# Designing a minibinder for uS8m

The target is small ribosomal subunit protein uS8m from Pezizomycotina.

Target sequence: MSLVNLAHICSHLQNAARARLGTTSIPYSKLHLALSVGLLKEGFISSVTTGSPSSPDAAFTPPTQTTISSKRLWLGLKYYENEPVMSKLTLVSKPTQRIWLGYEDLKQIGLGKDAGYVKGAEMGECIFVSTDRGVMELREAVRKMTGGQVLCRVR

Starting binder: GRIQAPAVIEGESENYYESQVIFYDAETGMIVDLEPVRVDKADNVAERRDEDSGRRYRVRIIRASDDGLLVAEVELLDQ

In silico complex, binder last:
């Protein structure tokens, strides 16, 4: 798992939203795909499509050994009345300080209370956690009574 | 319900391939969901039953790479 790459993605997506791009791409990886689907399911983005550096694919194409380094995920960005739906993405775990929390701490954070060096979630904010069952939003992790590494917060 | 799709296996551990079943809309190519799954290396096939829906599917390895990236096919075994 590369937290440096995740930090670049958070910055890139913020910049793309500020520029009001209709779509943008990020490098393909297992982590990036899982986060992208999380963003989709929470309504921050409108679509997730694999593709090349130049364009999204017209049909799903799985990565291969020879193409994985160039494969991209193309994300459709959403706007409401000229404002980005996904306006801020902030890395929580950093390469120098990884933050692992159990479900009890995650529950407090979901209720808006600070726990484990993490500020409580704001209204409309999602927090993504890498668990042994995959990447999921914090409230889902609480429902499944699992903890993990806190990746990022998105509002 | 959902349109079902081939999976990508993107990692491996000692006894398992770590994989993601990728659900996508066949008409648009858009990804709609993921489900992480393990495939036992001994037989390269896994059947999994989702506890909530009772949905079962077989994951079969189509391609393996030396760096742990795998491509798999997913067959939905029931609706």

All structures and binding outcomes here are computed predictions, not experimental observations.

## Step 1: E18F/L34A/L69F

Binder L34 rests on target L33, A34 and V37, binder L69 meets target T64 and I68, and binder E18 has no steady partner. What does E18F/L34A/L69F do?

Result: Predicted affinity holds about level, and the starting design remains the baseline. The new alanine reaches only target L33, while binder F69 meets target T64 and Q65. Binder Q20 gains contacts with target L33 and the K30 backbone, perhaps compensating.

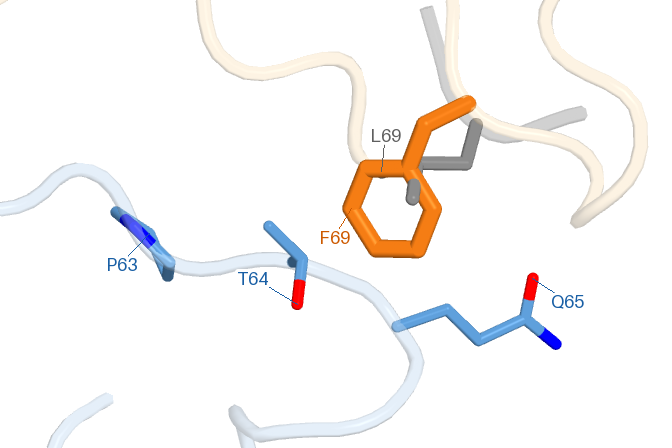
L69F near target P63, T64 and Q65, with the old side chain gray, the new one orange and target residues blue. Throughout, dashed lines are the polar contacts of just the one model drawn; the discussion ignores those that don't recur across predictions.

## Step 2: V8K/I31V/R63M

Binder V8 touches target P63, and binder R63 has no lasting contact. Binder I31 lies against target V48 and F60, hydrogen-bonding to V48 backbone to backbone. How does V8K/I31V/R63M fare?

Result: The design is far less likely to bind, by the model, and is dropped. No reliable pose emerges, though shortening I31 may loosen the packing around that hydrogen bond.

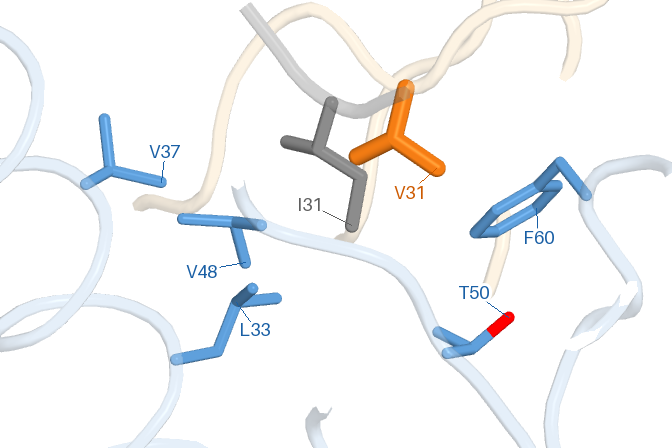
I31V near target L33, V48 and F60.

## Step 3: Y24R/L34R/V71M

Binder Y24 leans on target F60, binder L34 covers target L33, A34 and V37, and binder V71 has no steady partner. What follows from Y24R/L34R/V71M?

Result: Predicted affinity decreases sharply, so the baseline stays. The binder's placement becomes uncertain; charged arginines plausibly suit these nonpolar patches poorly.

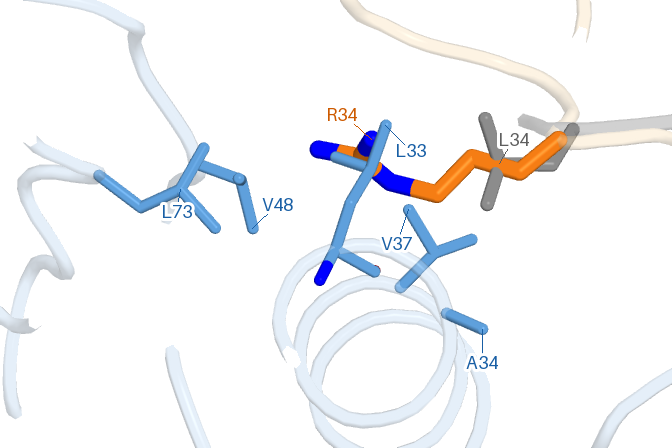
L34R near target L33, A34 and V37.

## Step 4: Q20E/Y24L/D33Q

Binder Q20 grazes target K30, L33 and A34, binder Y24 contacts target F60, and binder D33 forms a salt bridge with target K41. Does Q20E/Y24L/D33Q help or hurt?

Result: The changes are expected to hurt badly and are discarded. There is no dependable pose, but losing both D33's charge and Y24's ring could be responsible.

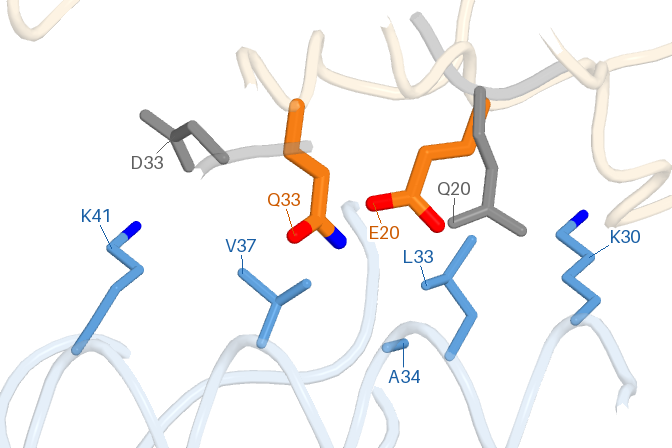
D33Q and Q20E near target K30, L33 and K41.

## Step 5: M30R/L34F/S65P

Binder M30 touches target S47, binder L34 sits on target L33, A34 and V37, and binder S65 brushes target Q65. What happens with M30R/L34F/S65P?

Result: The modelled interface improves, making this the baseline. Binder R30 and F34 keep their predecessors' partners, and P65 has no steady contact. The larger ring may cover the nonpolar face of the target helix more fully, although no single change can be credited.

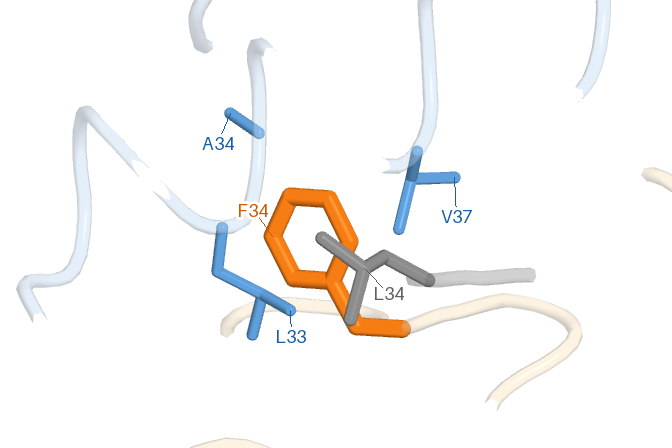
L34F beside target L33, A34 and V37.

## Step 6: P6Y/Q20D/P36I

Binder P6 meets target F60. Binder Q20 only skims target Y28, K30 and L33, and binder P36 just reaches that same lysine. What does P6Y/Q20D/P36I bring?

Result: Predicted affinity increases greatly, and all three changes are kept. Binder Y6 spans target F60, P62 and P63. Target K30 gains salt bridges to binder D20 and E18, plus packing from D20, F34 and I36. Binder I22 takes over from V8 against target P63. Surrounding the lysine and laying a ring against the prolines may both contribute.

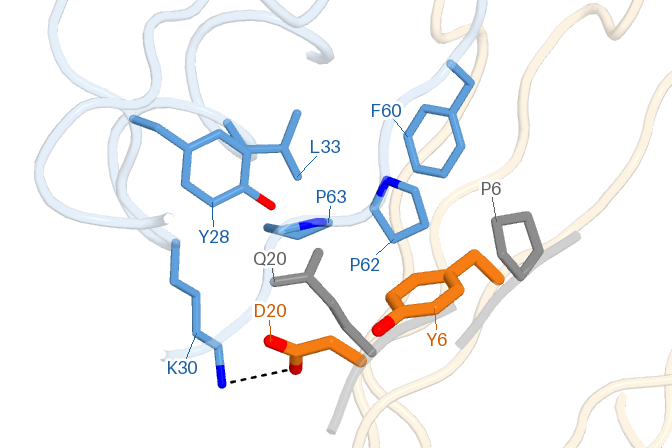
P6Y and Q20D near target K30, F60, P62 and P63.

## Step 7: Y6F/I22F/F34V

Binder Y6 covers target F60, P62 and P63; binder I22 meets target L33, F60 and P63; binder F34 spans target K30, L33, A34 and V37. How does Y6F/I22F/F34V compare?

Result: By the model, binding is far less likely, and the baseline stands. No trustworthy pose shows why. All three replacements are nonpolar, suggesting that shape, or the tyrosine hydroxyl, matters too.

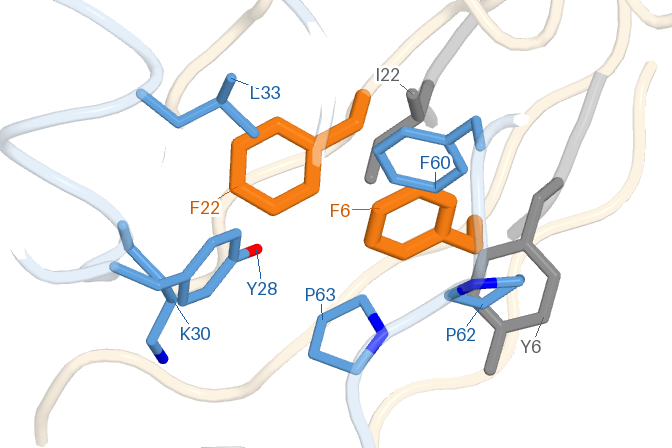
Y6F and I22F near target L33, F60, P62 and P63.

## Step 8: I22V/E27L/V32R

Binder I22 nestles among target L33, F60 and P63. Binder E27 lightly touches target A58, as binder V32 does target V37, L40 and K41. What comes of I22V/E27L/V32R?

Result: The modelled interface deteriorates severely, and the changes are set aside. The pose is unresolved. Valine might underfill I22's space, or arginine might repel target K41.

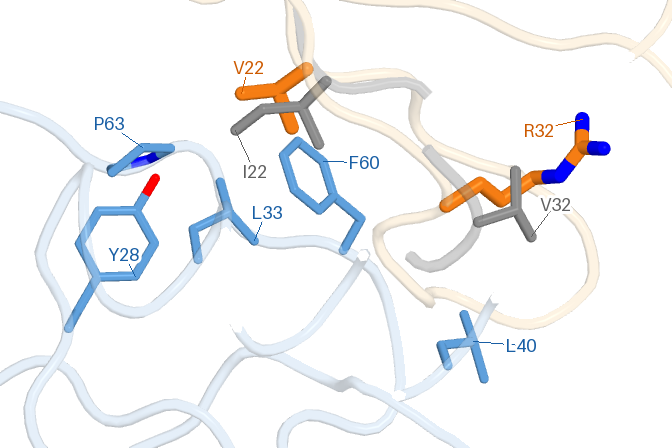
I22V and V32R near target L33, L40, F60 and P63.

## Step 9: Y6P/F34L/I36V

Binder Y6 lies along target F60, P62 and P63. Binder F34 and I36 share target K30, with the ring also covering target L33, A34 and V37. What does Y6P/F34L/I36V do?

Result: Predicted affinity decreases steeply, so the baseline is retained. The pose shifts, and binder P6 and V36 make no steady contact. Binder L34 keeps the ring's partners except target K30, which also loses its salt bridges to binder E18 and D20. Binder I22 leaves target P63, while binder D66 picks up target Q65. The larger side chains probably help position the binder together.

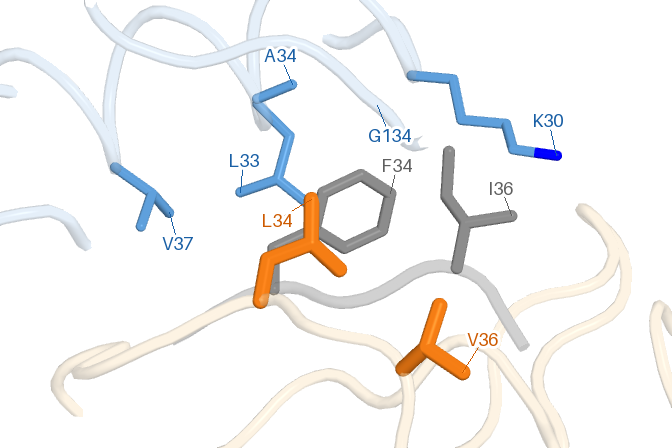
F34L and I36V near target K30, L33, A34 and V37.

## Step 10: V8Q/E10D

In the baseline, binder V8 has no steady partner and binder E10 only grazes target K30. What is the effect of V8Q/E10D?

Result: The pair is expected to help and joins the baseline. Binder D10 forms a salt bridge with target K30, binder Q8 brushes target P63, and binder R38 gains a hydrogen bond to the backbone of target D132. The shorter acid may place its charge better.

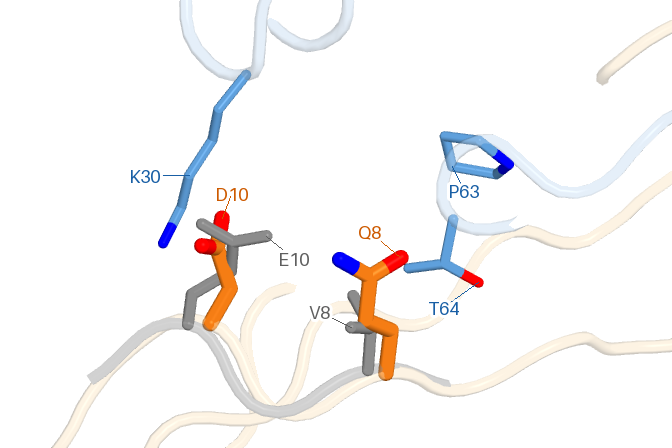
E10D and V8Q near target K30, P63 and T64.

## Step 11: S19V/E27A/I62V

Binder S19, E27 and I62 make no lasting target contact. Does S19V/E27A/I62V matter?

Result: Predicted affinity is essentially unchanged, and the baseline stays. The replacements find no partners either. Binder R38 loses its bond to target D132, which suggests that bond adds little.

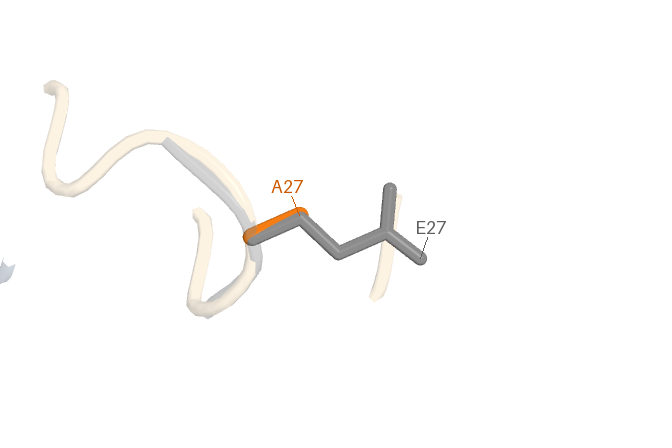
E27A, with no target residue close enough to draw.

## Step 12: S13D/D40R

Neither S13, in a binder loop, nor D40, on a binder strand, steadily touches the target. How does S13D/D40R fare?

Result: The model finds binding about as likely, and neither change is kept. The new charges remain unengaged, and the bond from binder R38 to target D132 again disappears without evident cost.

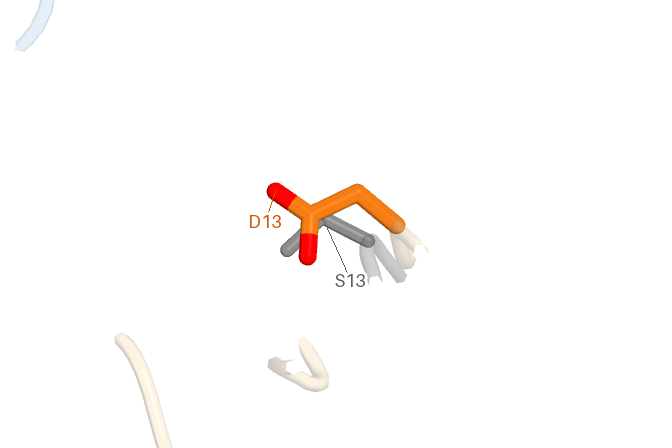
S13D, with no target residue in drawing range.

## Step 13: I22V/G29P/F34L

Binder I22 contacts target L33, F60 and P63, and binder F34 covers target K30, L33, A34 and V37. Binder G29 skims target V48, T49 and A58 through F60. What follows from I22V/G29P/F34L?

Result: These changes are expected to hurt greatly and are dropped. With no convincing pose, the cause is uncertain: smaller side chains may thin the packing, or proline may distort the loop leading to binder I31.

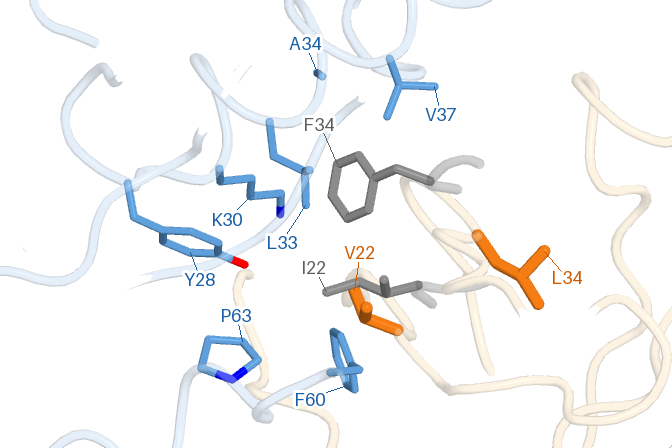
I22V and F34L near target K30, L33, V37 and F60.

## Step 14: S19V/P65A

Binder S19 and P65 both lack steady target partners. What happens with S19V/P65A?

Result: The modelled interface is about as good as before, and the baseline is retained. Neither replacement engages the target, which probably explains the tolerance.

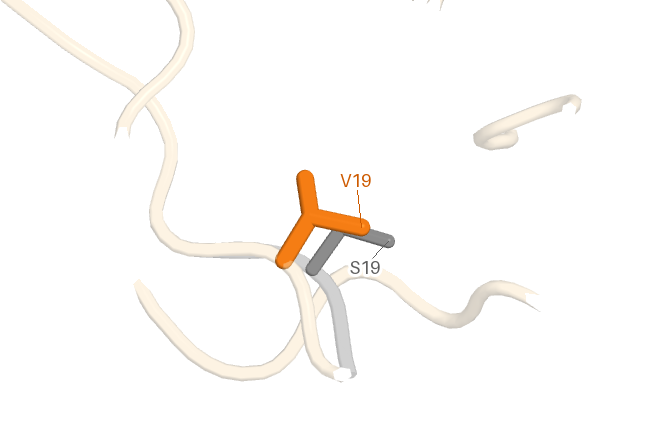
S19V, with no target residue near enough to show.

## Step 15: E18D/Y24Q/R38K

Binder E18 now only brushes target K30, binder Y24 rests on target F60, and binder R38 bonds to the backbone of target D132. Does E18D/Y24Q/R38K help or hurt?

Result: A large decrease in predicted affinity rules this set out, and no reliable pose remains. Arginine, leucine and glutamine at binder position 24 all accompany steep losses, hinting that target F60 favors an aromatic partner, though none is tested alone.

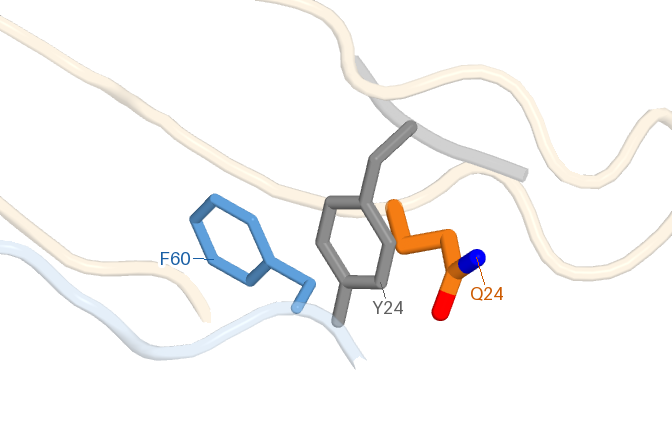
Y24Q beside target F60.

## Step 16: D20E/T28L/I31F

Binder D20 pairs with target K30, and binder T28 grazes target A58. Binder I31 fits against target L33, V48 and F60 and holds the backbone bond to V48. What does D20E/T28L/I31F bring?

Result: The variant is much less likely to bind, by the model, and is discarded. Its placement is unclear. Both valine and phenylalanine at binder position 31 feature in large losses, so the site may need isoleucine's shape, though accompanying changes could be responsible.

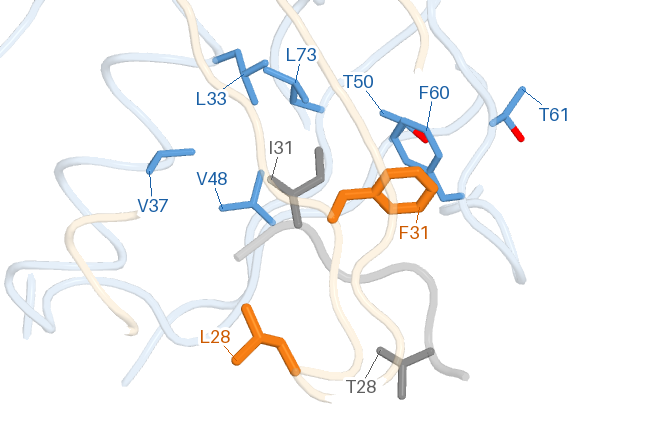
I31F and T28L near target L33, V48 and F60.

## Step 17: R30M/F34L/A64D

Binder R30 touches target S47, binder F34 spans target K30, L33, A34 and V37, and binder A64 has no steady partner. How does R30M/F34L/A64D compare?

Result: The modelled interface deteriorates, and the baseline stands. Binder M30 still meets target S47, and binder L34 keeps target L33, A34 and V37. Target K30 loses its contacts with binder positions 20, 34 and 36 while gaining packing from binder D10. The ring may help organize that cluster.

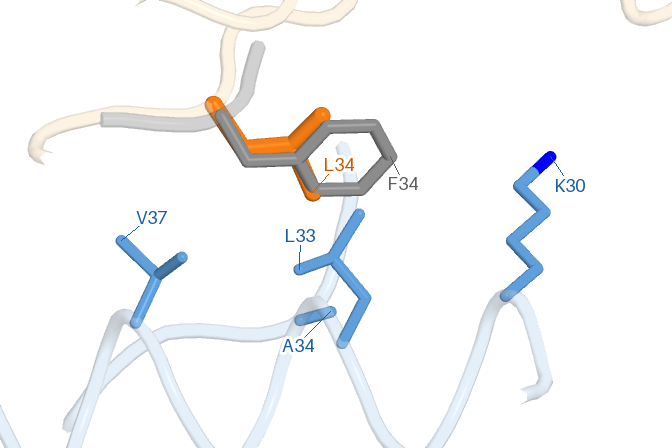
F34L beside target K30, L33, A34 and V37.

## The final design and what the target wants

The best design carries P6Y/V8Q/E10D/Q20D/M30R/L34F/P36I/S65P, from steps 5, 6 and 10, and is predicted to bind far better than the start.

Final binder: GRIQAYAQIDGESENYYESDVIFYDAETGRIVDFEIVRVDKADNVAERRDEDSGRRYRVRIIRAPDDGLLVAEVELLDQ

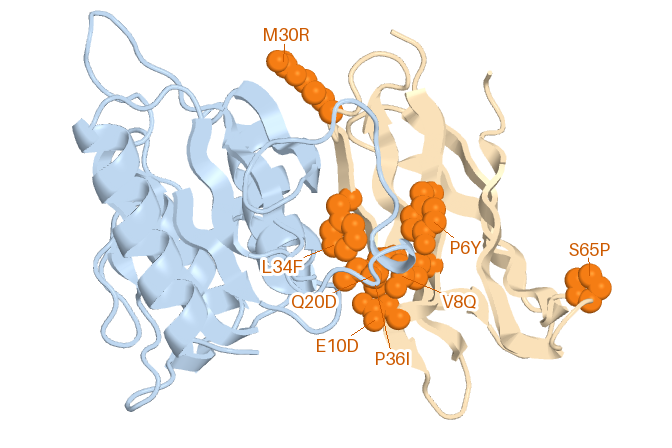
The final complex, with the target pale blue, the binder pale orange and changed side chains as orange spheres.

The predictions favor close nonpolar packing over target L33, V48, F60, P62 and P63, supplied by binder tyrosines at 6 and 24 and isoleucines at 22 and 31, with the backbone bond to target V48 intact. Around target K30, they favor binder aspartates at 10 and 20 for its charge, and F34 and I36 for its hydrocarbon stem. Binder D33 supplies an acid for target K41.

Because changes come in groups, these preferences are inferences. The model's results argue against resizing binder I22 or I31, removing the ring at 24, or shrinking F34. Changes at binder positions 13, 19, 40 and 62, outside the interface, make little predicted difference.